Side-chain changes in a nanobody against an integron gene cassette protein

The target was an integron gene cassette protein from Burkholderiaceae: MGREMTHGIESGEYWDAIEGEAVLAVEQGMDASACPYVAGSDEANYWLFTFENFRARPYVEGGGRAARAGQPITACPSGLESSLREAWEQGWRVTNDGEFRRLKDLEIEFRVTGAIRK

The starting binder was a nanobody, numbered sequentially along its chain: QVQLVESGGGLVQPGGSLRLSCAASGFFFRAHNMNWVRQPPGKGLEWVSGINAFGEITTYADSVEGRFTIIRDNDKKMVYLQMTSLKTEDTAVYYCAKDQGGWFGPTQDLDGLDSEGQGTQVTVSS

Backbone model:
Amino acid sequence: MGREMTHGIESGEYWDAIEGEAVLAVEQGMDASACPYVAGSDEANYWLFTFENFRARPYVEGGGRAARAGQPITACPSGLESSLREAWEQGWRVTNDGEFRRLKDLEIEFRVTGAIRK
Amino acid sequence: QVQLVESGGGLVQPGGSLRLSCAASGFFFRAHNMNWVRQPPGKGLEWVSGINAFGEITTYADSVEGRFTIIRDNDKKMVYLQMTSLKTEDTAVYYCAKDQGGWFGPTQDLDGLDSEGQGTQVTVSS
């Protein structure tokens, strides 16, 4: 019996702290090996999920900026690892369809307190 | 086991409002993007809206943009769809769905969505 579904018992503070650890690791320029949790654990999986998402965020935004500037998707920088290339291309596609600017605006609105959108 | 339980549907007049709820259990909710999809009478599934795992990025189908708002509460493991300015075309069974997507933001299509609930009926009629 894995640790499935016992996560509903743990407080939101526990998982918020793990999220914060992963974001800090991104800000400090660390790589995925900085994960302090046992491989395969829910904590490790959440830490890595958060880490990968935040590490890729500047590339999503870069793709969006390129699309707003009228650059083609082939303007994606060379030499990126595949996940970061995919992130850049996603940002480009969402923005080219007009959705990226709206997502960024909604991101700010949704991150205020949570109470705005109850 | 994965459970997604939709509620909050009902009968409303055009121009009315409803808030749908989805209670999630049986999986690690915080690590999944969440979506609403719908099935109008006699038609196939249609993607409606998505929200990323962190609650920061939302997307909407063109037909509902500006009228519907997707919200999540990671502590309560809930997803909501606030619907306003309802039209008869919004009549459908609404399902919430998780996706296996990573950081790339909410999906705008049906590929990779998992729905486990029975849905909630929304009927918009005069």

All structures and outcomes here came from computational prediction, not from experiment.

The first design carried Q108R in the binder's CDR3 loop, where Q108 only grazed target E99. Applied to the starting sequence, the change was predicted to be binding-neutral. The pose shifted, and the arginine brushed target G98, E99 and R101 without forming a salt bridge. Such glancing contacts probably added little, and the starting sequence remained the current lead.

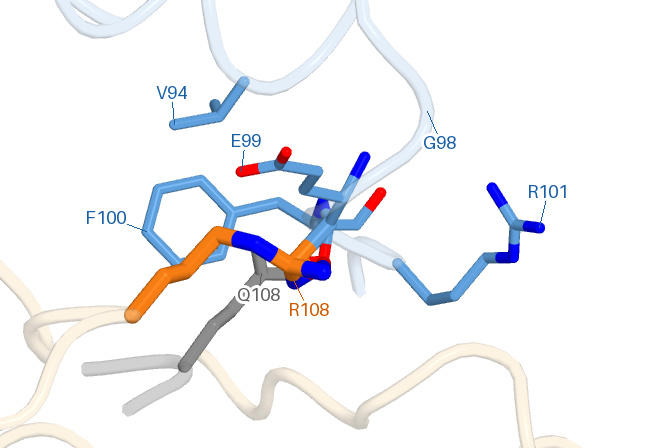
Q108R is shown near target V94, G98, E99, F100 and R101, with the old side chain gray, the new one orange and target residues blue. Each close-up shows one of several predicted models, with close polar atoms joined by dashes; a bond that most other predictions lack is treated as absent in the text.

Also in CDR3, G102I replaced a glycine that lay just within reach of target N53. By the model's reckoning, this variant was a weaker binder than the current lead. It could not be placed reliably on the target. A branched side chain may have lacked room, or the loop may have needed glycine's backbone freedom, and G102 stayed.

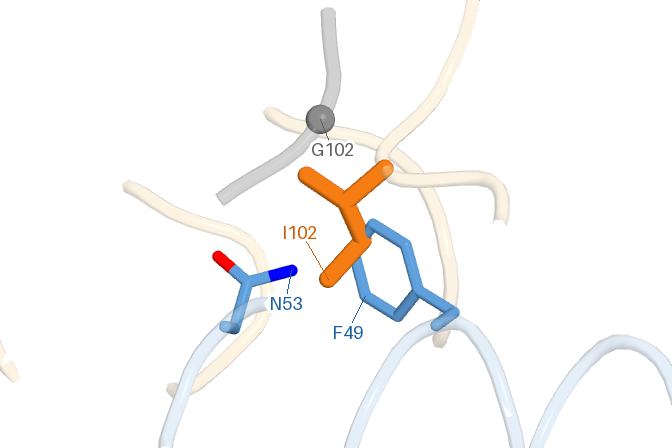
G102I is laid onto the earlier pose, beside target F49 and N53.

I51L exchanged one aliphatic residue for another at the start of CDR2, where I51 had no consistent contact with the target. Once the change was made, the predicted interaction was preserved. The pose moved, but leucine also stayed out of the interface, which probably explained the indifference. The change was not kept.

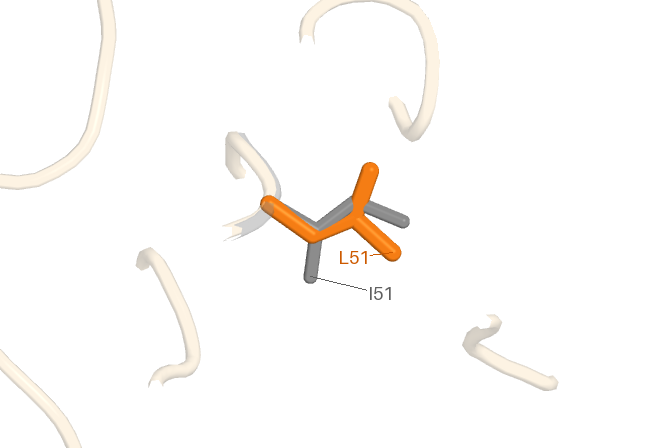
I51L is shown with the old binder laid onto the new pose and no target residue close enough to draw.

Further along CDR2, G55S gave a side chain to a glycine that made no lasting target contact. Applied to the current lead, it disfavored predicted binding and was dropped. No dependable pose emerged, and direct contacts did not explain the loss. One possibility was that the loop turned here with backbone angles that glycine adopts more easily than serine.

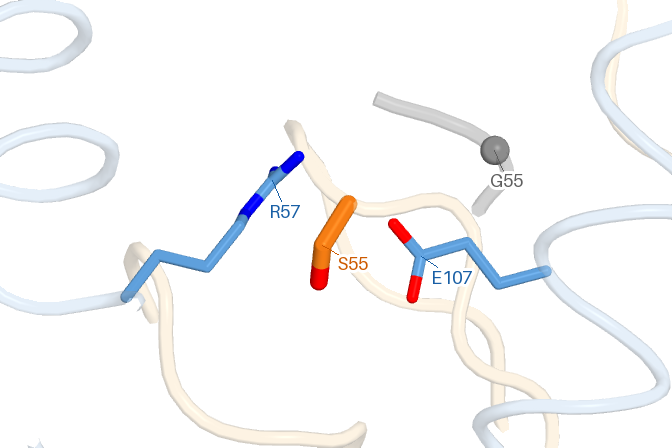
G55S is laid onto the earlier pose, with target R57 and E107.

In CDR1, R30S shortened an arginine that rested against target W15 and Y46 and formed a salt bridge with target D16. The model judged the variant a weaker binder than the current lead. Its position on the target became uncertain. Serine presumably could neither span the aromatic rings nor pair with the acid, so the lead kept R30.

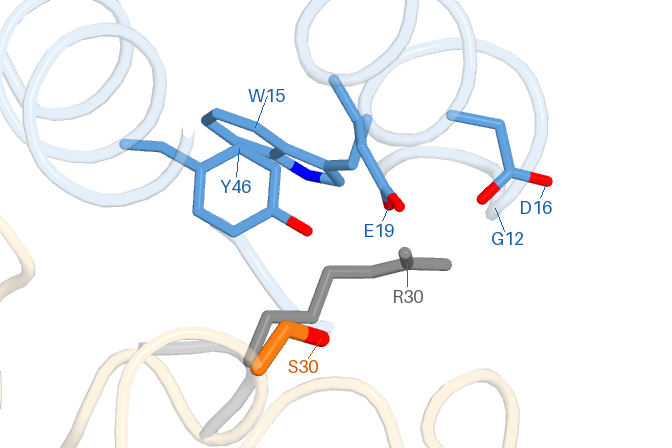
R30S is laid onto the earlier pose, among target G12, W15, D16, E19 and Y46.

E56D removed a methylene from the CDR2 glutamate that formed a salt bridge with target R57. With this change, the modelled interaction was strengthened, and the design became the current lead. Aspartate kept the same salt bridge, but the binder took up a different pose. The shorter acid may have held the charge pair in a way that let the surrounding surfaces fit better, although the contact alone did not account for the gain.

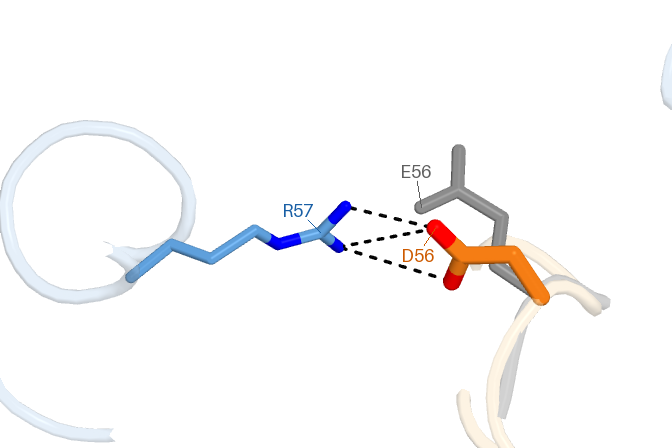
E56D is shown with target R57, the old binder laid onto the new pose.

With D56 in place, F54S replaced a CDR2 phenylalanine nestled among target E19, F49, T50, N53 and the target's own F54. The change strongly disfavored binding in the prediction and was rejected. The model found no convincing arrangement for the complex. A small hydroxyl side chain probably left this partly aromatic pocket unfilled, suggesting that the ring served as an anchor.

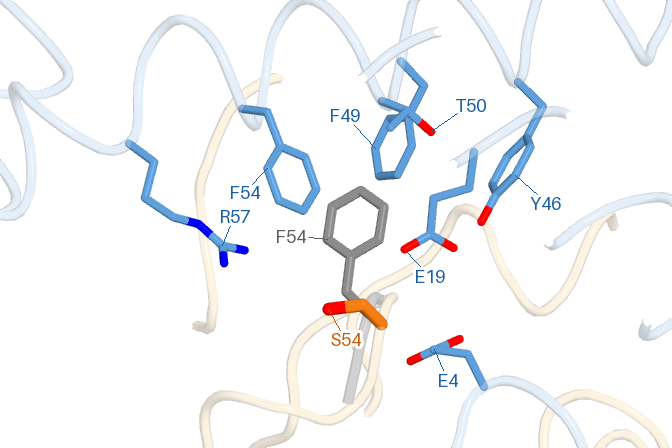
F54S is laid onto the earlier pose, with target residues including E19, F49, T50 and F54.

F104Q put a polar amide in CDR3 where, in the current lead, phenylalanine lay against target V60, Q90, G91 and V94. By the model's estimate, the variant was about as good a binder as the lead. Glutamine made no stable contact, and in the shifted pose binder W103 left target Q90, while binder R30 gained a hydrogen bond to the backbone of target G12. That bond may have offset the lost packing, or the ring may have contributed little. F104 was retained.

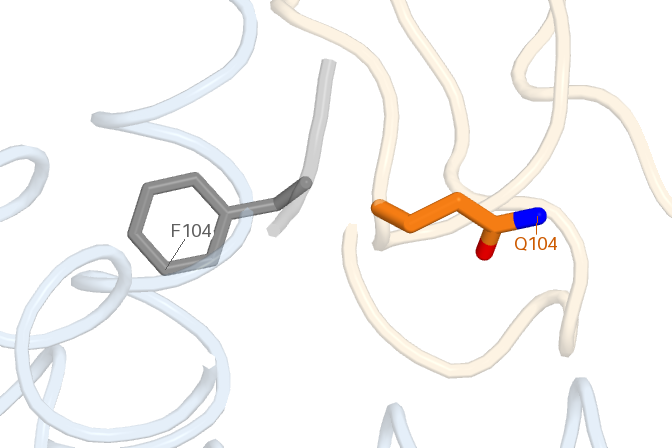
F104Q is shown with the old binder laid onto the new pose and no target residue near enough to draw.

F104V tried a small hydrophobic residue in place of the same ring on the same patch. Once it was made, the computed interaction was preserved. Valine only skimmed target N53 and Q90, and the pose moved so that binder W103 lost its packing with target V60 and Q90. Together, the two substitutions suggested that the ring was dispensable in this background despite its broad contact. The lead was unchanged.

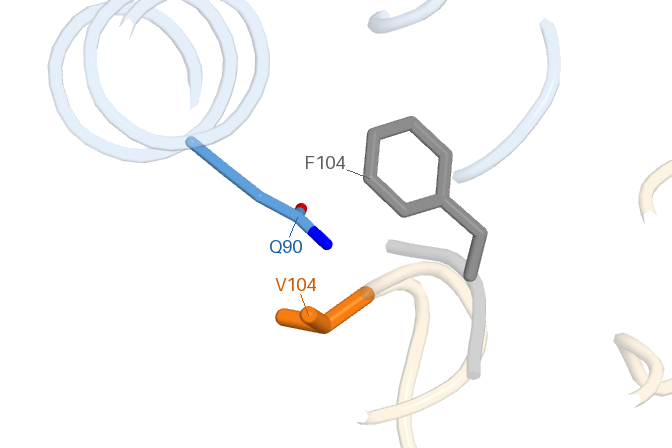
F104V is shown near target Q90, the old binder laid onto the new pose.

R30K kept the positive charge at the CDR1 position that met target W15, Y46 and D16. Applied to the current lead, it was predicted to disfavor binding heavily, and it was discarded. No trustworthy pose was found. Since neither serine nor lysine could stand in, the site probably relied on arginine's flat guanidinium group, which can lie against aromatic rings while donating hydrogen bonds to a carboxylate.

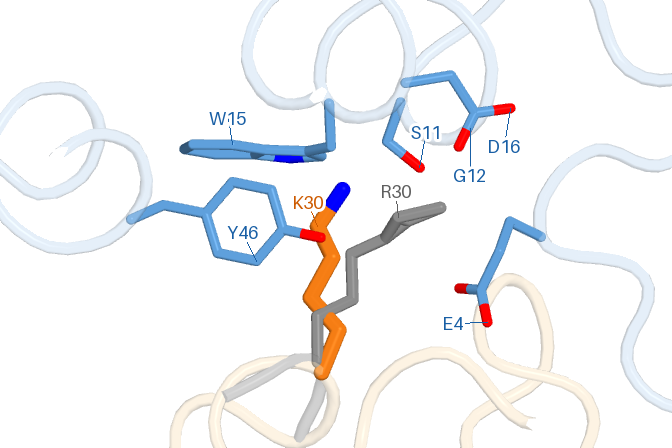
R30K is laid onto the earlier pose, with target residues including G12, W15, D16 and Y46.

A53K placed a long, charged side chain in CDR2, where the alanine methyl sat against target F49. The model rated this variant a far weaker binder than the current lead. It could not settle on a binding geometry. Lysine likely crowded a close nonpolar contact and brought a charge that was costly to bury, so A53 stayed.

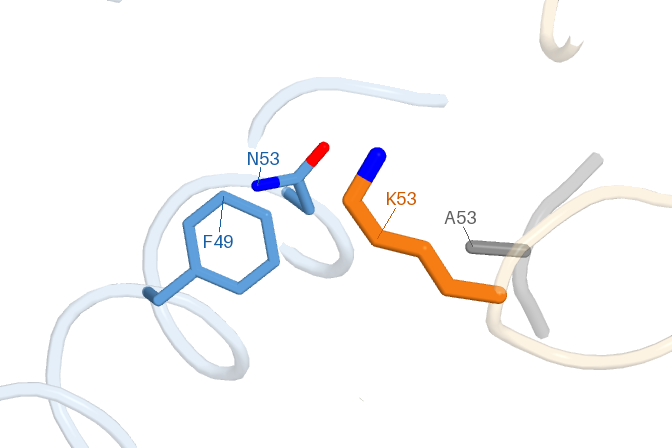
A53K is shown beside target F49 and N53.

L110P introduced proline at a CDR3 leucine that made only slight contact with target I108. After the change, the predicted interaction held at about the level of the current lead. Proline had no persistent target contact, and a shift in pose took binder W103 off target V60. This stretch of the loop appeared to tolerate a constrained backbone, but the change was not carried forward.

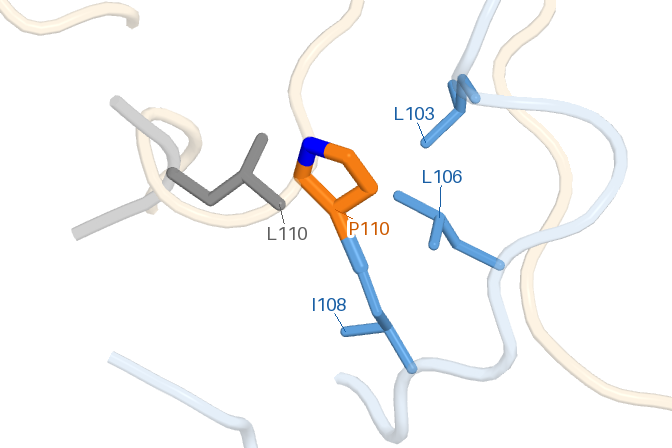
L110P is shown with target L103, L106 and I108, the old binder laid onto the new pose.

Near the end of CDR3, D114E lengthened an aspartate that had no regular partner on the target. In the model, the change was binding-neutral and was left out. The pose adjusted, and glutamate reached target R111, packing against it and forming a salt bridge. A peripheral charge pair can cost about as much in lost hydration and mobility as it returns, which may have happened here.

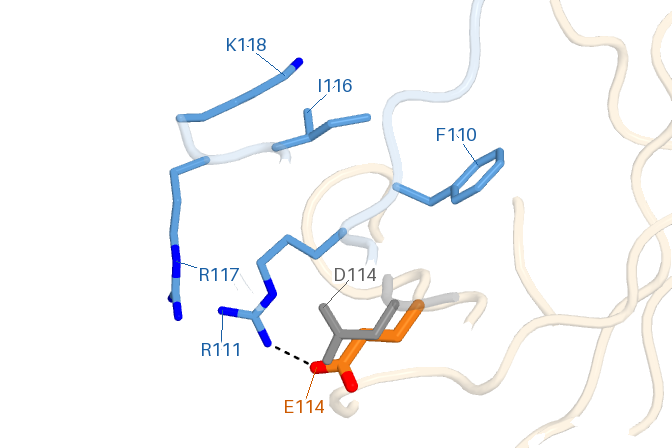
D114E is shown with target F110, R111, I116, R117 and K118.

Back in CDR1, A31M extended an alanine that touched target F49. By the model's reckoning, the variant was a stronger binder than the current lead, and it took over that role, carrying D56 with it. Methionine kept the F49 contact and also reached target N45 and Y46. As the pose shifted, binder R30 gained a hydrogen bond to the backbone of target G12. The flexible, nonpolar chain probably covered aromatic surface that alanine had left open.

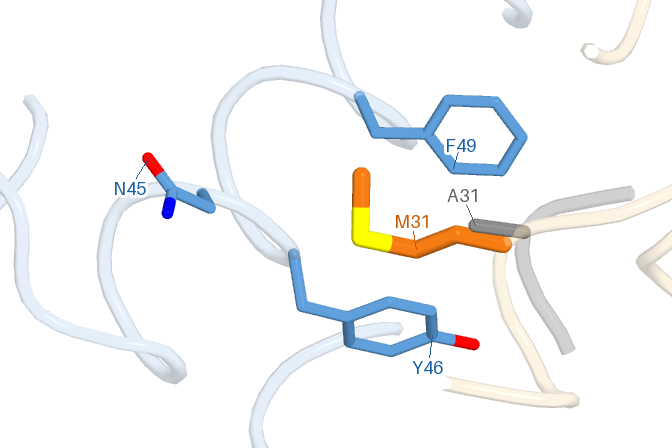
A31M is shown against target N45, Y46 and F49.

On that background, F28L substituted leucine for a CDR1 phenylalanine that leaned on target W15 and Y46. Once the change was made, the modelled interaction was undermined. The binder moved, and leucine held on to W15 but no longer met Y46. Hydrophobicity alone seemed insufficient where a broad ring had bridged the two aromatics, and F28 was kept.

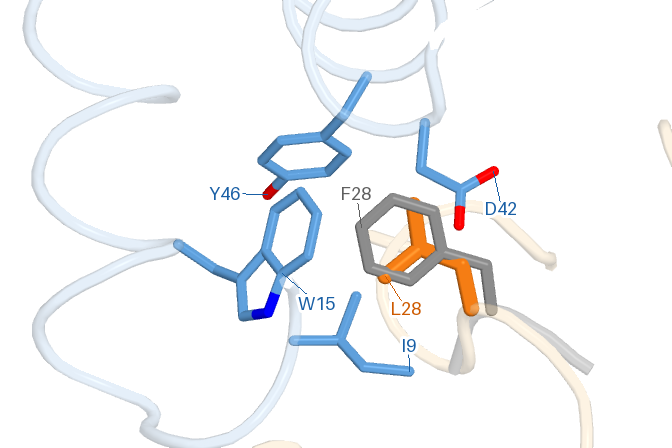
F28L is shown with target I9, W15, D42 and Y46.

G105L added a hydrophobic side chain at a CDR3 glycine that had no sustained contact with the target. Applied to the current lead, it favored predicted binding and joined D56 and M31 in a new lead. Leucine settled against target V60, Q90 and V94, and its backbone formed a hydrogen bond to Q90. In the shifted pose, binder F104 took over the contacts with target N53, A56 and A87 from binder W103. The gain probably reflected this rearranged fit of the loop as well as the leucine's own packing.

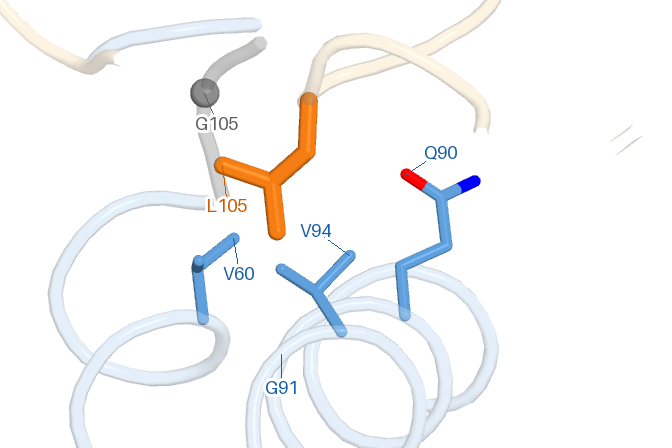
G105L is shown with target V60, Q90, G91 and V94.

R30P replaced the CDR1 arginine, which by then bonded to the backbone of target G12 in addition to engaging W15, Y46 and D16. The variant was computed to be a much weaker binder than the current lead and was set aside. Proline retained only the Y46 contact. The pose shifted, bringing binder F28, F54 and D75 against target D42, Y46 and G12, respectively, and breaking a salt bridge between binder framework residue K77 and target E4. As with serine and lysine, the missing guanidinium was the likely cause, and proline may also have strained the loop.

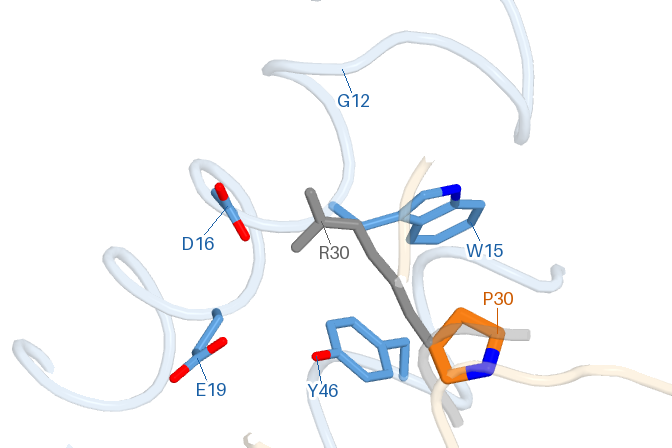
R30P is shown among target G12, W15, D16, E19 and Y46.

F28L was then tried in the lead containing L105, again replacing the ring that lay on target W15 and Y46. With leucine in place, the predicted interaction was undermined, and the lead stood. This time leucine had no stable target contact, and the altered pose also lost the salt bridge from binder K77 to target E4. The same outcome in two backgrounds supported a preference for the aromatic ring here.

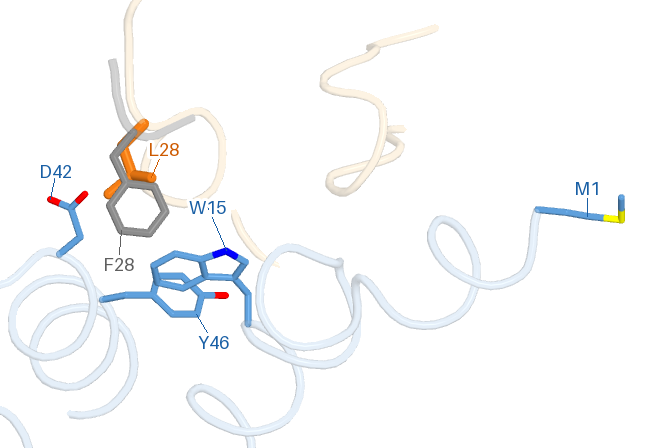
F28L is shown with target M1, W15, D42 and Y46.

The best design overall combined A31M, E56D and G105L. It was predicted to bind far better than the starting nanobody, and its interface was modelled with confidence.

Its sequence was: QVQLVESGGGLVQPGGSLRLSCAASGFFFRMHNMNWVRQPPGKGLEWVSGINAFGDITTYADSVEGRFTIIRDNDKKMVYLQMTSLKTEDTAVYYCAKDQGGWFLPTQDLDGLDSEGQGTQVTVSS

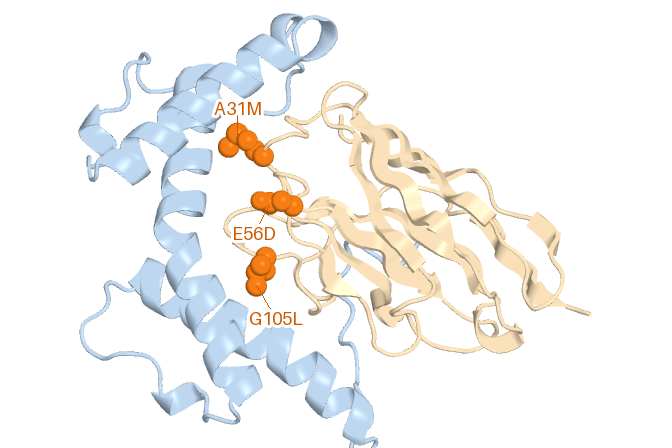
The whole final complex is shown with the target pale blue, the binder pale orange and the side chains that differ from the start as orange spheres.

Taken together, the predictions favored a binder that covered the target's helical surface around W15, Y46 and F49 with closely fitting side chains. In CDR1, that meant an aromatic ring at 28, arginine at 30 to lie on the target's rings and pair with its D16, and a longer nonpolar residue such as methionine at 31. In CDR2, they favored a small residue at 53, phenylalanine at 54, and aspartate over glutamate at 56, opposite target R57. In CDR3, they favored leucine at 105 against target V60, Q90 and V94. Binder F104 packed alongside it, and its earlier tolerance of substitution was not retested in that arrangement.

The changes to avoid, by the same predictions, were replacing binder R30, even with lysine, giving up the rings at 28 or 54, putting a long charged residue at 53, and exchanging the glycines at 55 and 102 for serine and isoleucine, respectively. The changes tried at 51, 108, 110 and 114 made little computed difference, even when one added a salt bridge. The modelled gains came instead from shortening the acid in an existing charge pair and extending nonpolar packing next to contacts already in place.